# A nanobody against the acidic helix of SpoVG

A helical glutamate, approached by both CDR1 and CDR2 of the starting nanobody, stood out in this site on the putative septation protein SpoVG from Oscillospiraceae. All structures and effects described here were computed, not measured, with each design assessed at its predicted interface.

Target sequence: MATKKANNASQSKIPVSAKIDRMIERENATVKAYASVNIGGAFVIKDIAVVDGQKGMFARMPFRSYKTGSGETKYSDIAFALTDEARQSLNDAVLGAYREAMEESEDELPDEYESPAQKM

Starting nanobody: EVQLVESGGGLVQAGGSLRLSCAASGRTFIIVSVGWFRQAPGKERTFVARIYLYSGKTYYADSVKGRFTISRDNAKNTVYLQMNSLKPEDTAIYYCAAFVPRSIRRFSDYWGQGTQVTVSS

In silico complex, binder last:
Amino acid sequence: MATKKANNASQSKIPVSAKIDRMIERENATVKAYASVNIGGAFVIKDIAVVDGQKGMFARMPFRSYKTGSGETKYSDIAFALTDEARQSLNDAVLGAYREAMEESEDELPDEYESPAQKM
Amino acid sequence: EVQLVESGGGLVQAGGSLRLSCAASGRTFIIVSVGWFRQAPGKERTFVARIYLYSGKTYYADSVKGRFTISRDNAKNTVYLQMNSLKPEDTAIYYCAAFVPRSIRRFSDYWGQGTQVTVSS
Repeated sequence: MATKKANNASQSKIPVSAKIDRMIERENATVKAYASVNIGGAFVIKDIAVVDGQKGMFARMPFRSYKTGSGETKYSDIAFALTDEARQSLNDAVLGAYREAMEESEDELPDEYESPAQKM
Repeated sequence: EVQLVESGGGLVQAGGSLRLSCAASGRTFIIVSVGWFRQAPGKERTFVARIYLYSGKTYYADSVKGRFTISRDNAKNTVYLQMNSLKPEDTAIYYCAAFVPRSIRRFSDYWGQGTQVTVSS
């Protein structure tokens, strides 16, 4: 099957920016943070999770759960990207904001190995 | 869950150059920064250089500024230390370390086995 990127004339460069709204403090939590994205300066999607999955980290769109007539639990995204390019742009923005926040957090910690005056 | 392997060490004359490599495997996507450290015989391990993998921001010990350059190739999960204008006092075992978040304020460190660098006069 051919990829879908060849017909992406609608590959609009809708600006997507993200910010981390809160970090999850609990060690080893699968959800590491919650983020919001600003789409085109016009819309905000909140409650996007930063998830530490087995194949890598990703942004998970907000969803709701519901029961089917048979009692099965199903999930439905409340918001989602319509194109692969939009999905990747959103994912990259959210993960970039998260990684930047973690770099800042590490950089602010005392580093017992990194001392201008030797050891502290 | 993260493994590091150093390579590129060896014997070199003063004024020479070496490039060390630190190859990461395992859950490499969670690594926030990588640092190089060195330990001369009978001395404590000291900081050499650090790079933040997302931003590319770098830090150097004063003793190596202008001579050493840390860089990254995220596609290869590898960090490099280019060492130029080497001096006998650079002789040490060089270790790389990866720093991985446990939470926003706590990091775990993973270390490689070390690679010997010997600079002769």

That glutamate, target E103, shared its helix with M102, E106 and D107. Nearby lay the target's strand residues M23, D52 and M57, and a loop carrying E25 and E27. Residues are numbered sequentially along each chain, not by an antibody scheme. Mutations are always in the nanobody, and their contact partners are in the target. Each mutant was made from, and compared with, the best design so far, initially the starting nanobody.

## CDR1 and the CDR3 loop

F29K+R102H+F107H replaced a ring resting on target G56 and M57, an arginine paired with E27, and a ring against M102, E106 and L109. It was predicted to weaken binding greatly. No reliable complex emerged, perhaps because nonpolar packing and a salt bridge were given up together.

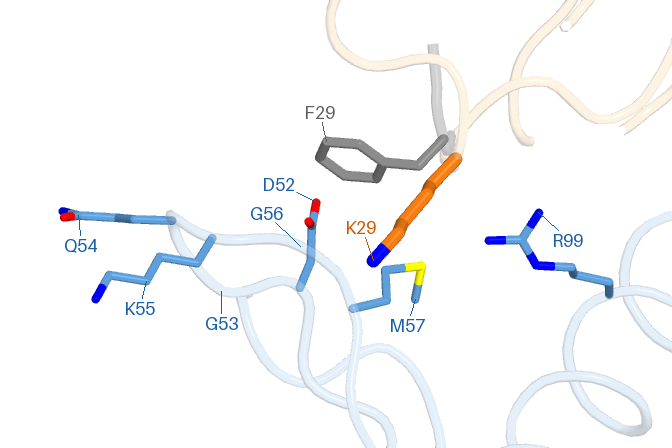
F29K near target G56, M57 and R99, with the old side chain gray, the new one orange and target residues blue. In every panel, a dashed line is a polar contact in that particular model; the description keeps to bonds found in a majority of the models.

S33G+Y59H+S103R altered hydrogen-bond partners of target E106 (S33) and D107 (Y59), and a serine grazing E25, E27 and M102. The result was computed to be strongly unfavorable. Its placement was uncertain; glycine lacks the serine hydroxyl, and arginine may have crowded the CDR3 loop.

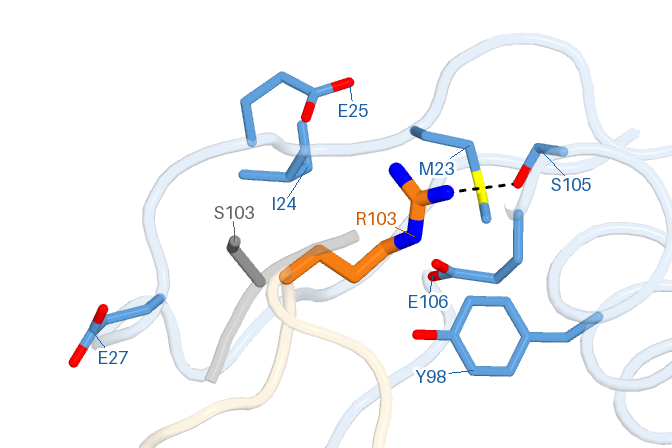
S103R near target E25, E27 and S105.

## CDR2 along the helix

In F29M+Y52K+R105P, F29 had lain against target G56 and M57, Y52 had covered E103 and E106 while hydrogen-bonding to D107, and R105 had paired with E25. This mutant was predicted to be highly deleterious. With no dependable model, the loss could not be assigned to one mutation.

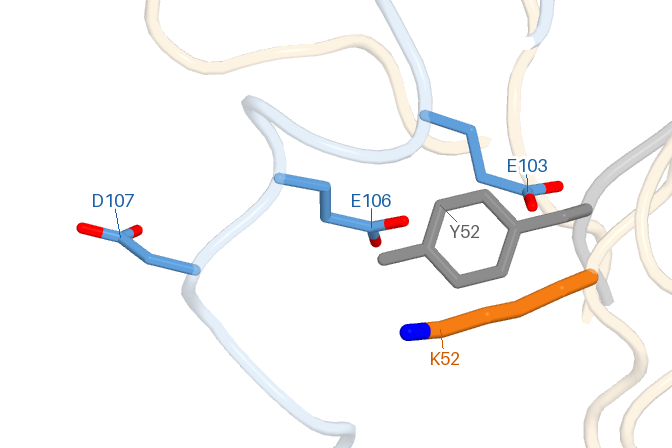
Y52K beside target E103, E106 and D107.

Y54F+I104P+R105N changed the tyrosine over target G96, R99 and E100, the isoleucine against M23 and E25, and the arginine bridging to E25. Predicted binding weakened sharply, and the nanobody could not be placed reliably. Losing a positive charge beside the acidic loop was one possible cause.

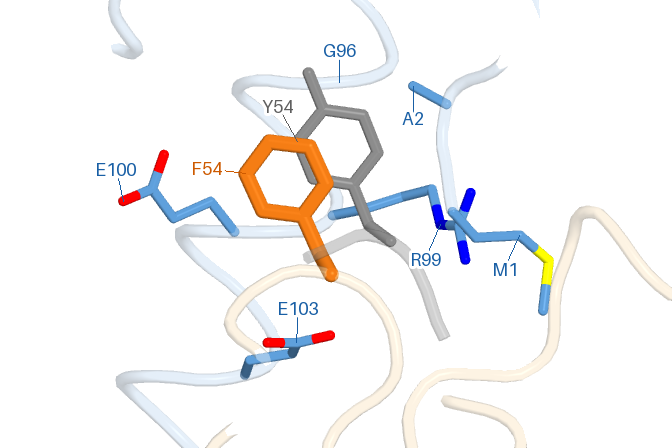
Y54F near target G96, R99, E100 and E103.

Y52E+S55N+I104P+F107R involved the CDR2 residues hydrogen-bonded to target D107 and E103, plus the CDR3 residues against M23 (I104) and M102 (F107). It was computed to be very unfavorable. The complex was poorly defined, but a glutamate facing E103, E106 and D107 would be expected to be repelled.

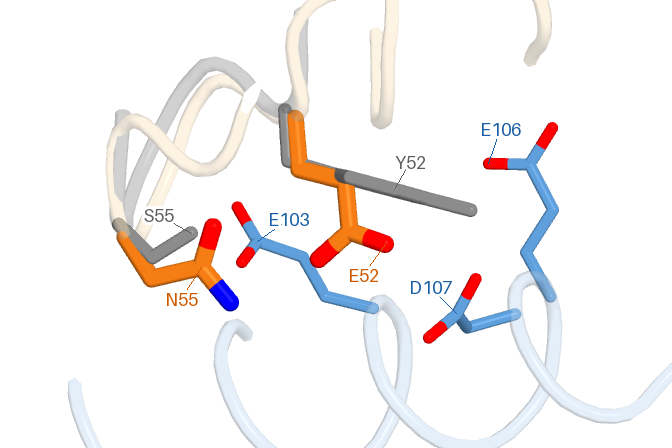
Y52E and S55N, overlaid on the earlier pose, by target E103, E106 and D107.

## The flanks of the helix

R50H+I104L+R105V exchanged an arginine just reaching target E106, the isoleucine against M23 and E25, and the arginine paired with E25. A large weakening of binding was predicted. No trustworthy arrangement was found, possibly because two arginines had been removed opposite an acidic surface.

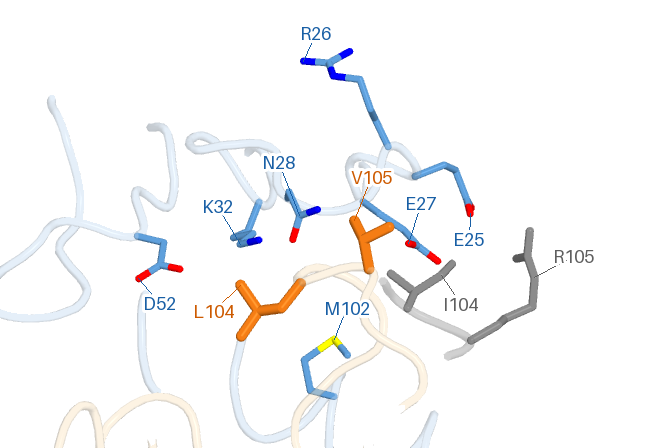
I104L and R105V, overlaid on the earlier pose, near target E25, E27 and M102.

V32K+K57H+F99H replaced a valine nestled against target M102 and E103, and residues marginally touching D107 (K57) and E106 (F99). The combination was predicted to be strongly deleterious, and gave no credible complex. A long, charged lysine may have fitted poorly where the compact valine met the helix.

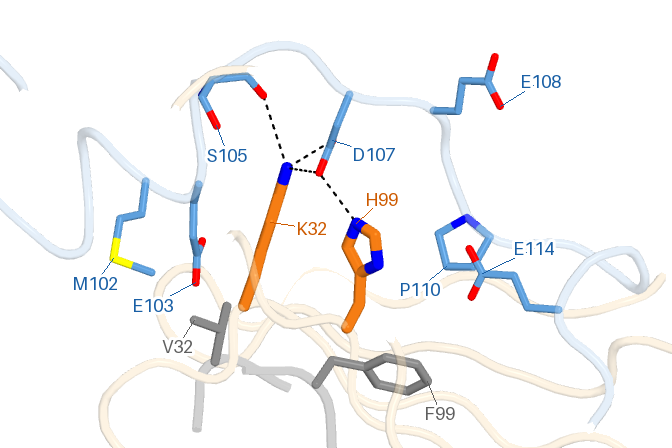
V32K and F99H near target M102, E103 and S105.

In I30F+Y52K+I104P, I30 had only brushed target D52, Y52 had lain along E103, E106 and D107, and I104 had met M23 and E25, with a backbone hydrogen bond to S105. This mutant was predicted to strengthen binding and became the best design so far. F30 rested against target D52 and M57, K52 formed salt bridges with E106 and D107, and P104 sat against M23, I24 and E25, although nanobody F29 left G56. Fuller packing and complementary charge probably both helped. Y52K and I104P had each appeared in unfavorable mutants, so those losses may have come from their companions.

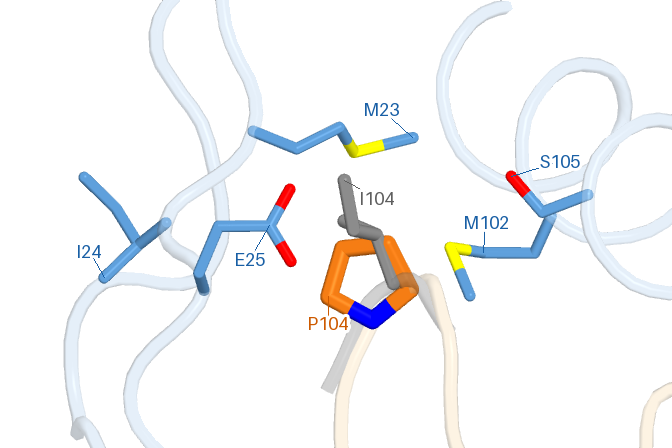
I104P beside target M23, I24 and E25.

S33Q+R50Y+Y59L+P104L altered the serine hydrogen-bonded to target E106, the arginine now salt-bridged to it, a tyrosine now only skimming D107, and the proline against M23, I24 and E25. It was computed to be markedly unfavorable. Although the model was unreliable, disturbing both of these partners of E106 was a plausible cause.

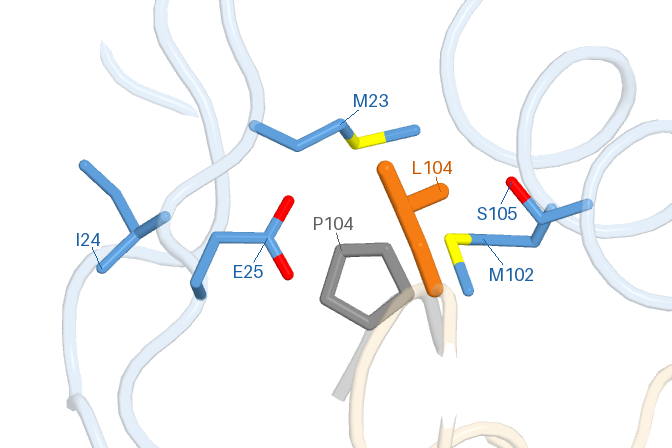
P104L, overlaid on the earlier pose, beside target M23, I24 and E25.

## CDR3 and the acidic loop

R27Q+Y54R+R106Q+F107L replaced arginines paired with target D52 and E27, the tyrosine spanning G96 to E103, and the phenylalanine against M102, E106 and L109. Binding was predicted to weaken severely. No clear docking mode remained, as might follow from losing salt bridges and aromatic surfaces at once.

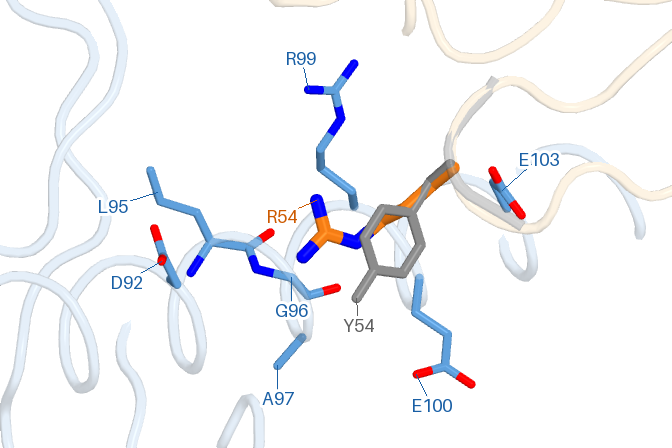
Y54R, overlaid on the earlier pose, near target G96, R99 and E100.

I31Y+P101A+P104F changed an isoleucine at the edge of target R99, a proline against M102, and the proline against M23, I24 and E25. It was predicted to be beneficial and was carried forward. F104 contacted target M23, E25 and S105, while Y31 stayed peripheral and A101 hardly reached M102. Nanobody S103 gained a hydrogen bond to the E25 backbone, R106 settled against E27, and F30 reached target K32; however, R105 lost its salt bridge and F107 left M102. The gain may have reflected a resettling of CDR3 rather than any one side chain.

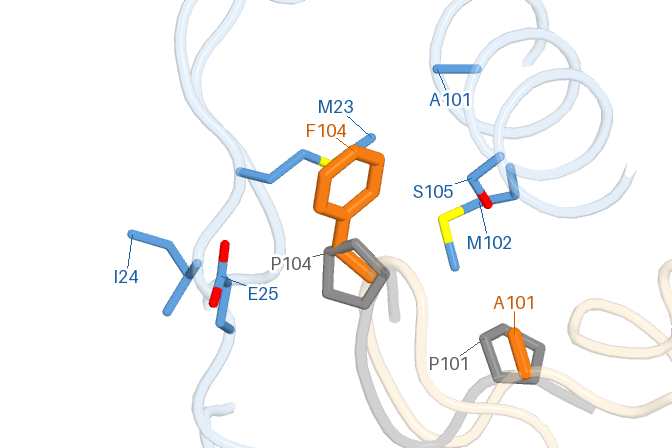
P104F and P101A near target M23, E25, M102 and S105.

T28S+Y59R+F104P+R106P involved residues lightly touching target R99 (T28) and D107 (Y59), the ring against M23, E25 and S105, and the arginine alongside E27. The computed effect was strongly unfavorable, with no well-determined complex. Proline had been accommodated at 104 before, so suspicion fell more on the others, particularly R106P, which removed a charge and constrained the backbone.

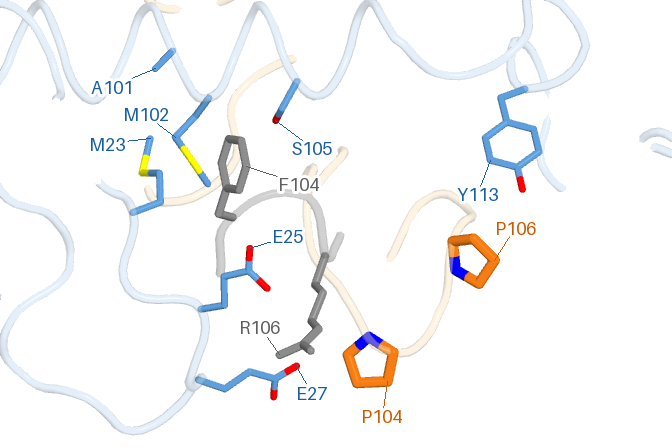
F104P and R106P, overlaid on the earlier pose, near target M23, E25 and E27.

F99Y+F104P+D109S altered CDR3 residues lying against target E106 (F99), M23, E25 and S105 (F104), and P116 (D109). It was predicted to be neutral and was not retained. The nanobody shifted: Y99 met target Y113, P104 lay against M23, I24 and E25, and S109 only skimmed E114 to A117. Nanobody R105 regained its salt bridge with E25 while S103 lost its hydrogen bond, changes that may have offset each other.

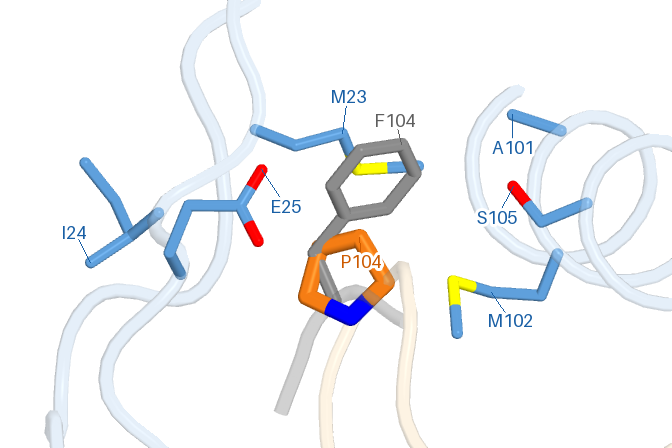
F104P beside target M23, I24 and E25.

## CDR1 and CDR2 around target R99

R27G+R50P+Y54W replaced the arginines paired with target D52 and E106, and the tyrosine over G96, R99 and E100. It was predicted to weaken binding substantially. W54 kept the tyrosine's contacts, but G27 and P50 made no lasting ones. The nanobody moved, bringing its F30 and F104 against target M102 while its F29 lost M57, Y98 and R99. The missing salt bridges and displaced F29 seemed likelier causes than the tryptophan.

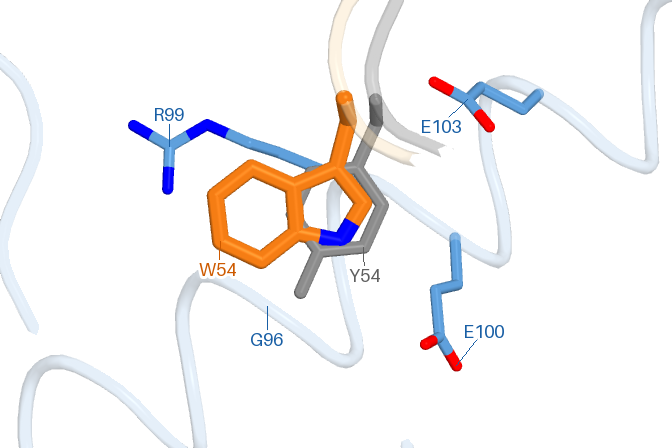
Y54W against target G96, R99, E100 and E103.

In T28S+Y31E+F99T, T28 and Y31 had been at the fringe of target R99, and F99 had leaned on E106. This mutant was computed to be highly unfavorable. T99 still met E106, but S28 and E31 had no persistent partner. As the nanobody repositioned, it gained some packing but lost the salt bridges from its K52 to E106 and its R102 to E27, plus the S103 hydrogen bond. Added negative charge near an acidic target may have contributed.

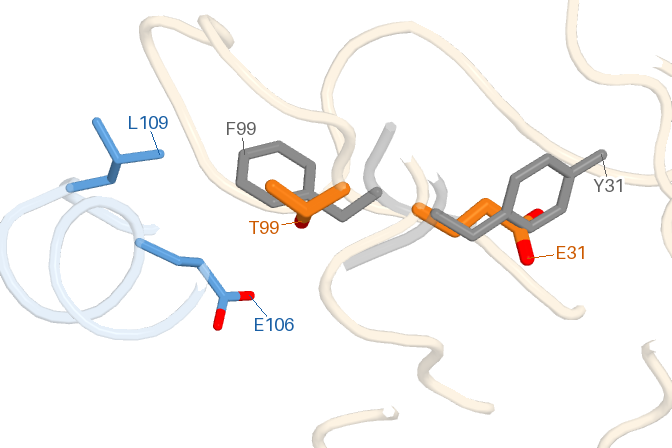
F99T and Y31E, with target E106 and L109.

L53K+Y54H+R106Q changed a leucine glancing off target R99 and E103, the tyrosine over G96, R99 and E100, and the arginine beside E27. It was predicted to be very deleterious. The complex could not be modelled with confidence; less coverage of the helix and the lost charge near E27 were both possible reasons.

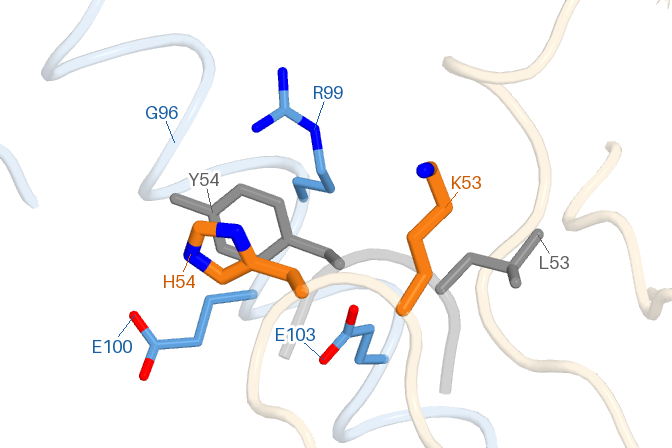
Y54H and L53K near target G96, R99, E100 and E103.

## CDR3 and CDR1 on either side of target M102

A97V+F99Y+S103A+F104P altered an alanine with no stable target contact, the ring on target E106, the serine hydrogen-bonded to the E25 backbone, and the ring against M23, E25 and S105. It was computed to be favorable and became the best design so far. A103 fitted against E25 and E27, and P104 against M23 and E25, while V97 stayed out of contact and Y99 only grazed E106. Nanobody R105 gained a backbone hydrogen bond to target S105, and D109 left P116. Because F99Y+F104P had been neutral alongside D109S, the difference presumably lay in A97V, S103A or keeping D109.

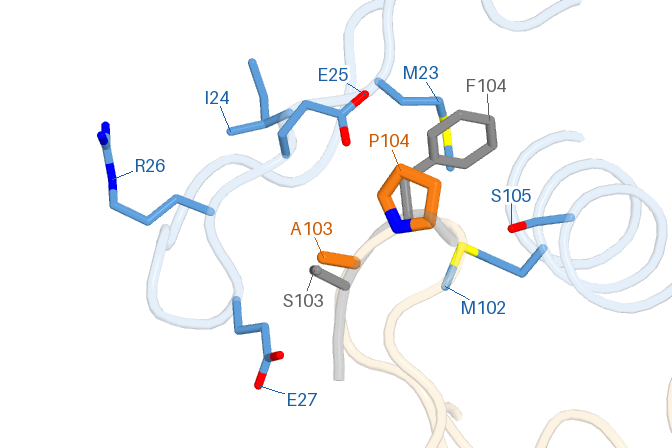
F104P and S103A near target M23, E25 and E27.

F30Y+V32Y+R105D replaced the ring against target K32, D52 and M57, the valine against M102, E103 and E106, and the arginine again paired with E25. Predicted binding weakened greatly. Y30 hydrogen-bonded to D52 but gave up its packing, Y32 reached R99 instead of E106, and D105 scarcely touched target S105. New CDR1 backbone hydrogen bonds to R99 evidently did not compensate. Reversing the charge opposite E25 was a likely contributor.

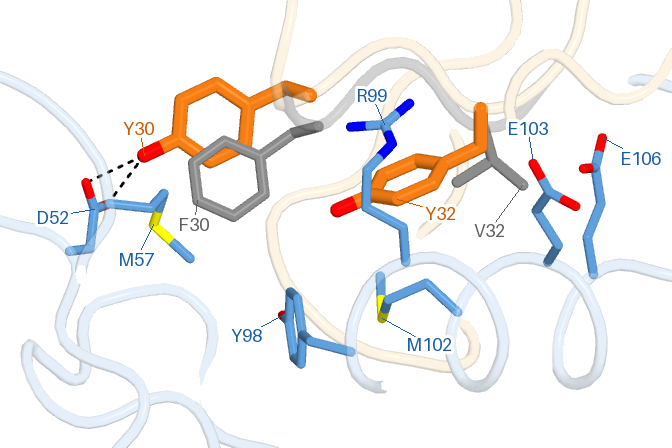
V32Y and F30Y near target D52, M57, R99 and M102.

## The interface as a whole

The best design overall carried I30F+I31Y+Y52K+A97V+F99Y+P101A+S103A+I104P. It had a confidently modelled interface and was predicted to bind far more strongly than the starting nanobody.

Final nanobody: EVQLVESGGGLVQAGGSLRLSCAASGRTFFYVSVGWFRQAPGKERTFVARIKLYSGKTYYADSVKGRFTISRDNAKNTVYLQMNSLKPEDTAIYYCVAYVARAPRRFSDYWGQGTQVTVSS

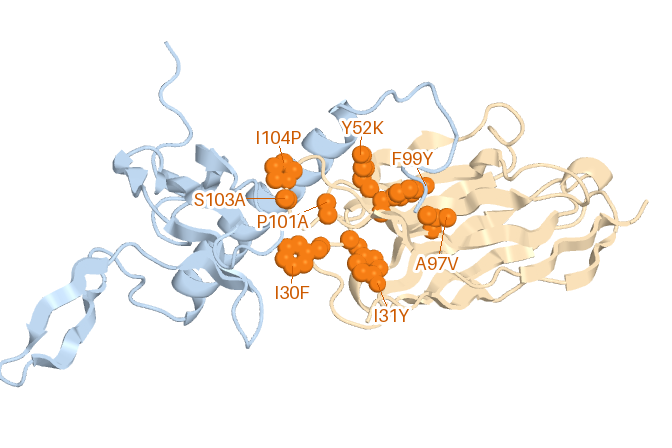
The final complex, with the target pale blue, the nanobody pale orange and side chains that differ from the start as orange spheres.

No mutation was tested alone, so the preferences of individual positions remain inferences. Above all, the predictions favored positive side chains facing the target's carboxylates: nanobody R50 and K52 at E106 and D107, R105 and R106 at E25 and E27, and R27 at D52. The small polar S33 and S55 supplied hydrogen bonds to target E106 and E103.

Between these charges, the predictions favored close packing. Nanobody F29 lay against target M57, L95, Y98 and R99, with F30 beside it on K32, D52 and M57. Y54 covered G96, R99 and E100, the compact V32 met M102, and F107 rested on S105 and E106. At the CDR3 tip, A103 and R102 lay against E27, while position 104 accommodated either proline or phenylalanine beside M23, depending on the accompanying mutations.

The predictions disfavored mutants that introduced acidic residues, removed the charged-pairing arginines, enlarged V32, or replaced F29, S33, Y54 or F107. What they favored was a positively charged binding face, with aromatic rings along the helix and strands and a snug, nonpolar CDR3 tip against the acidic loop.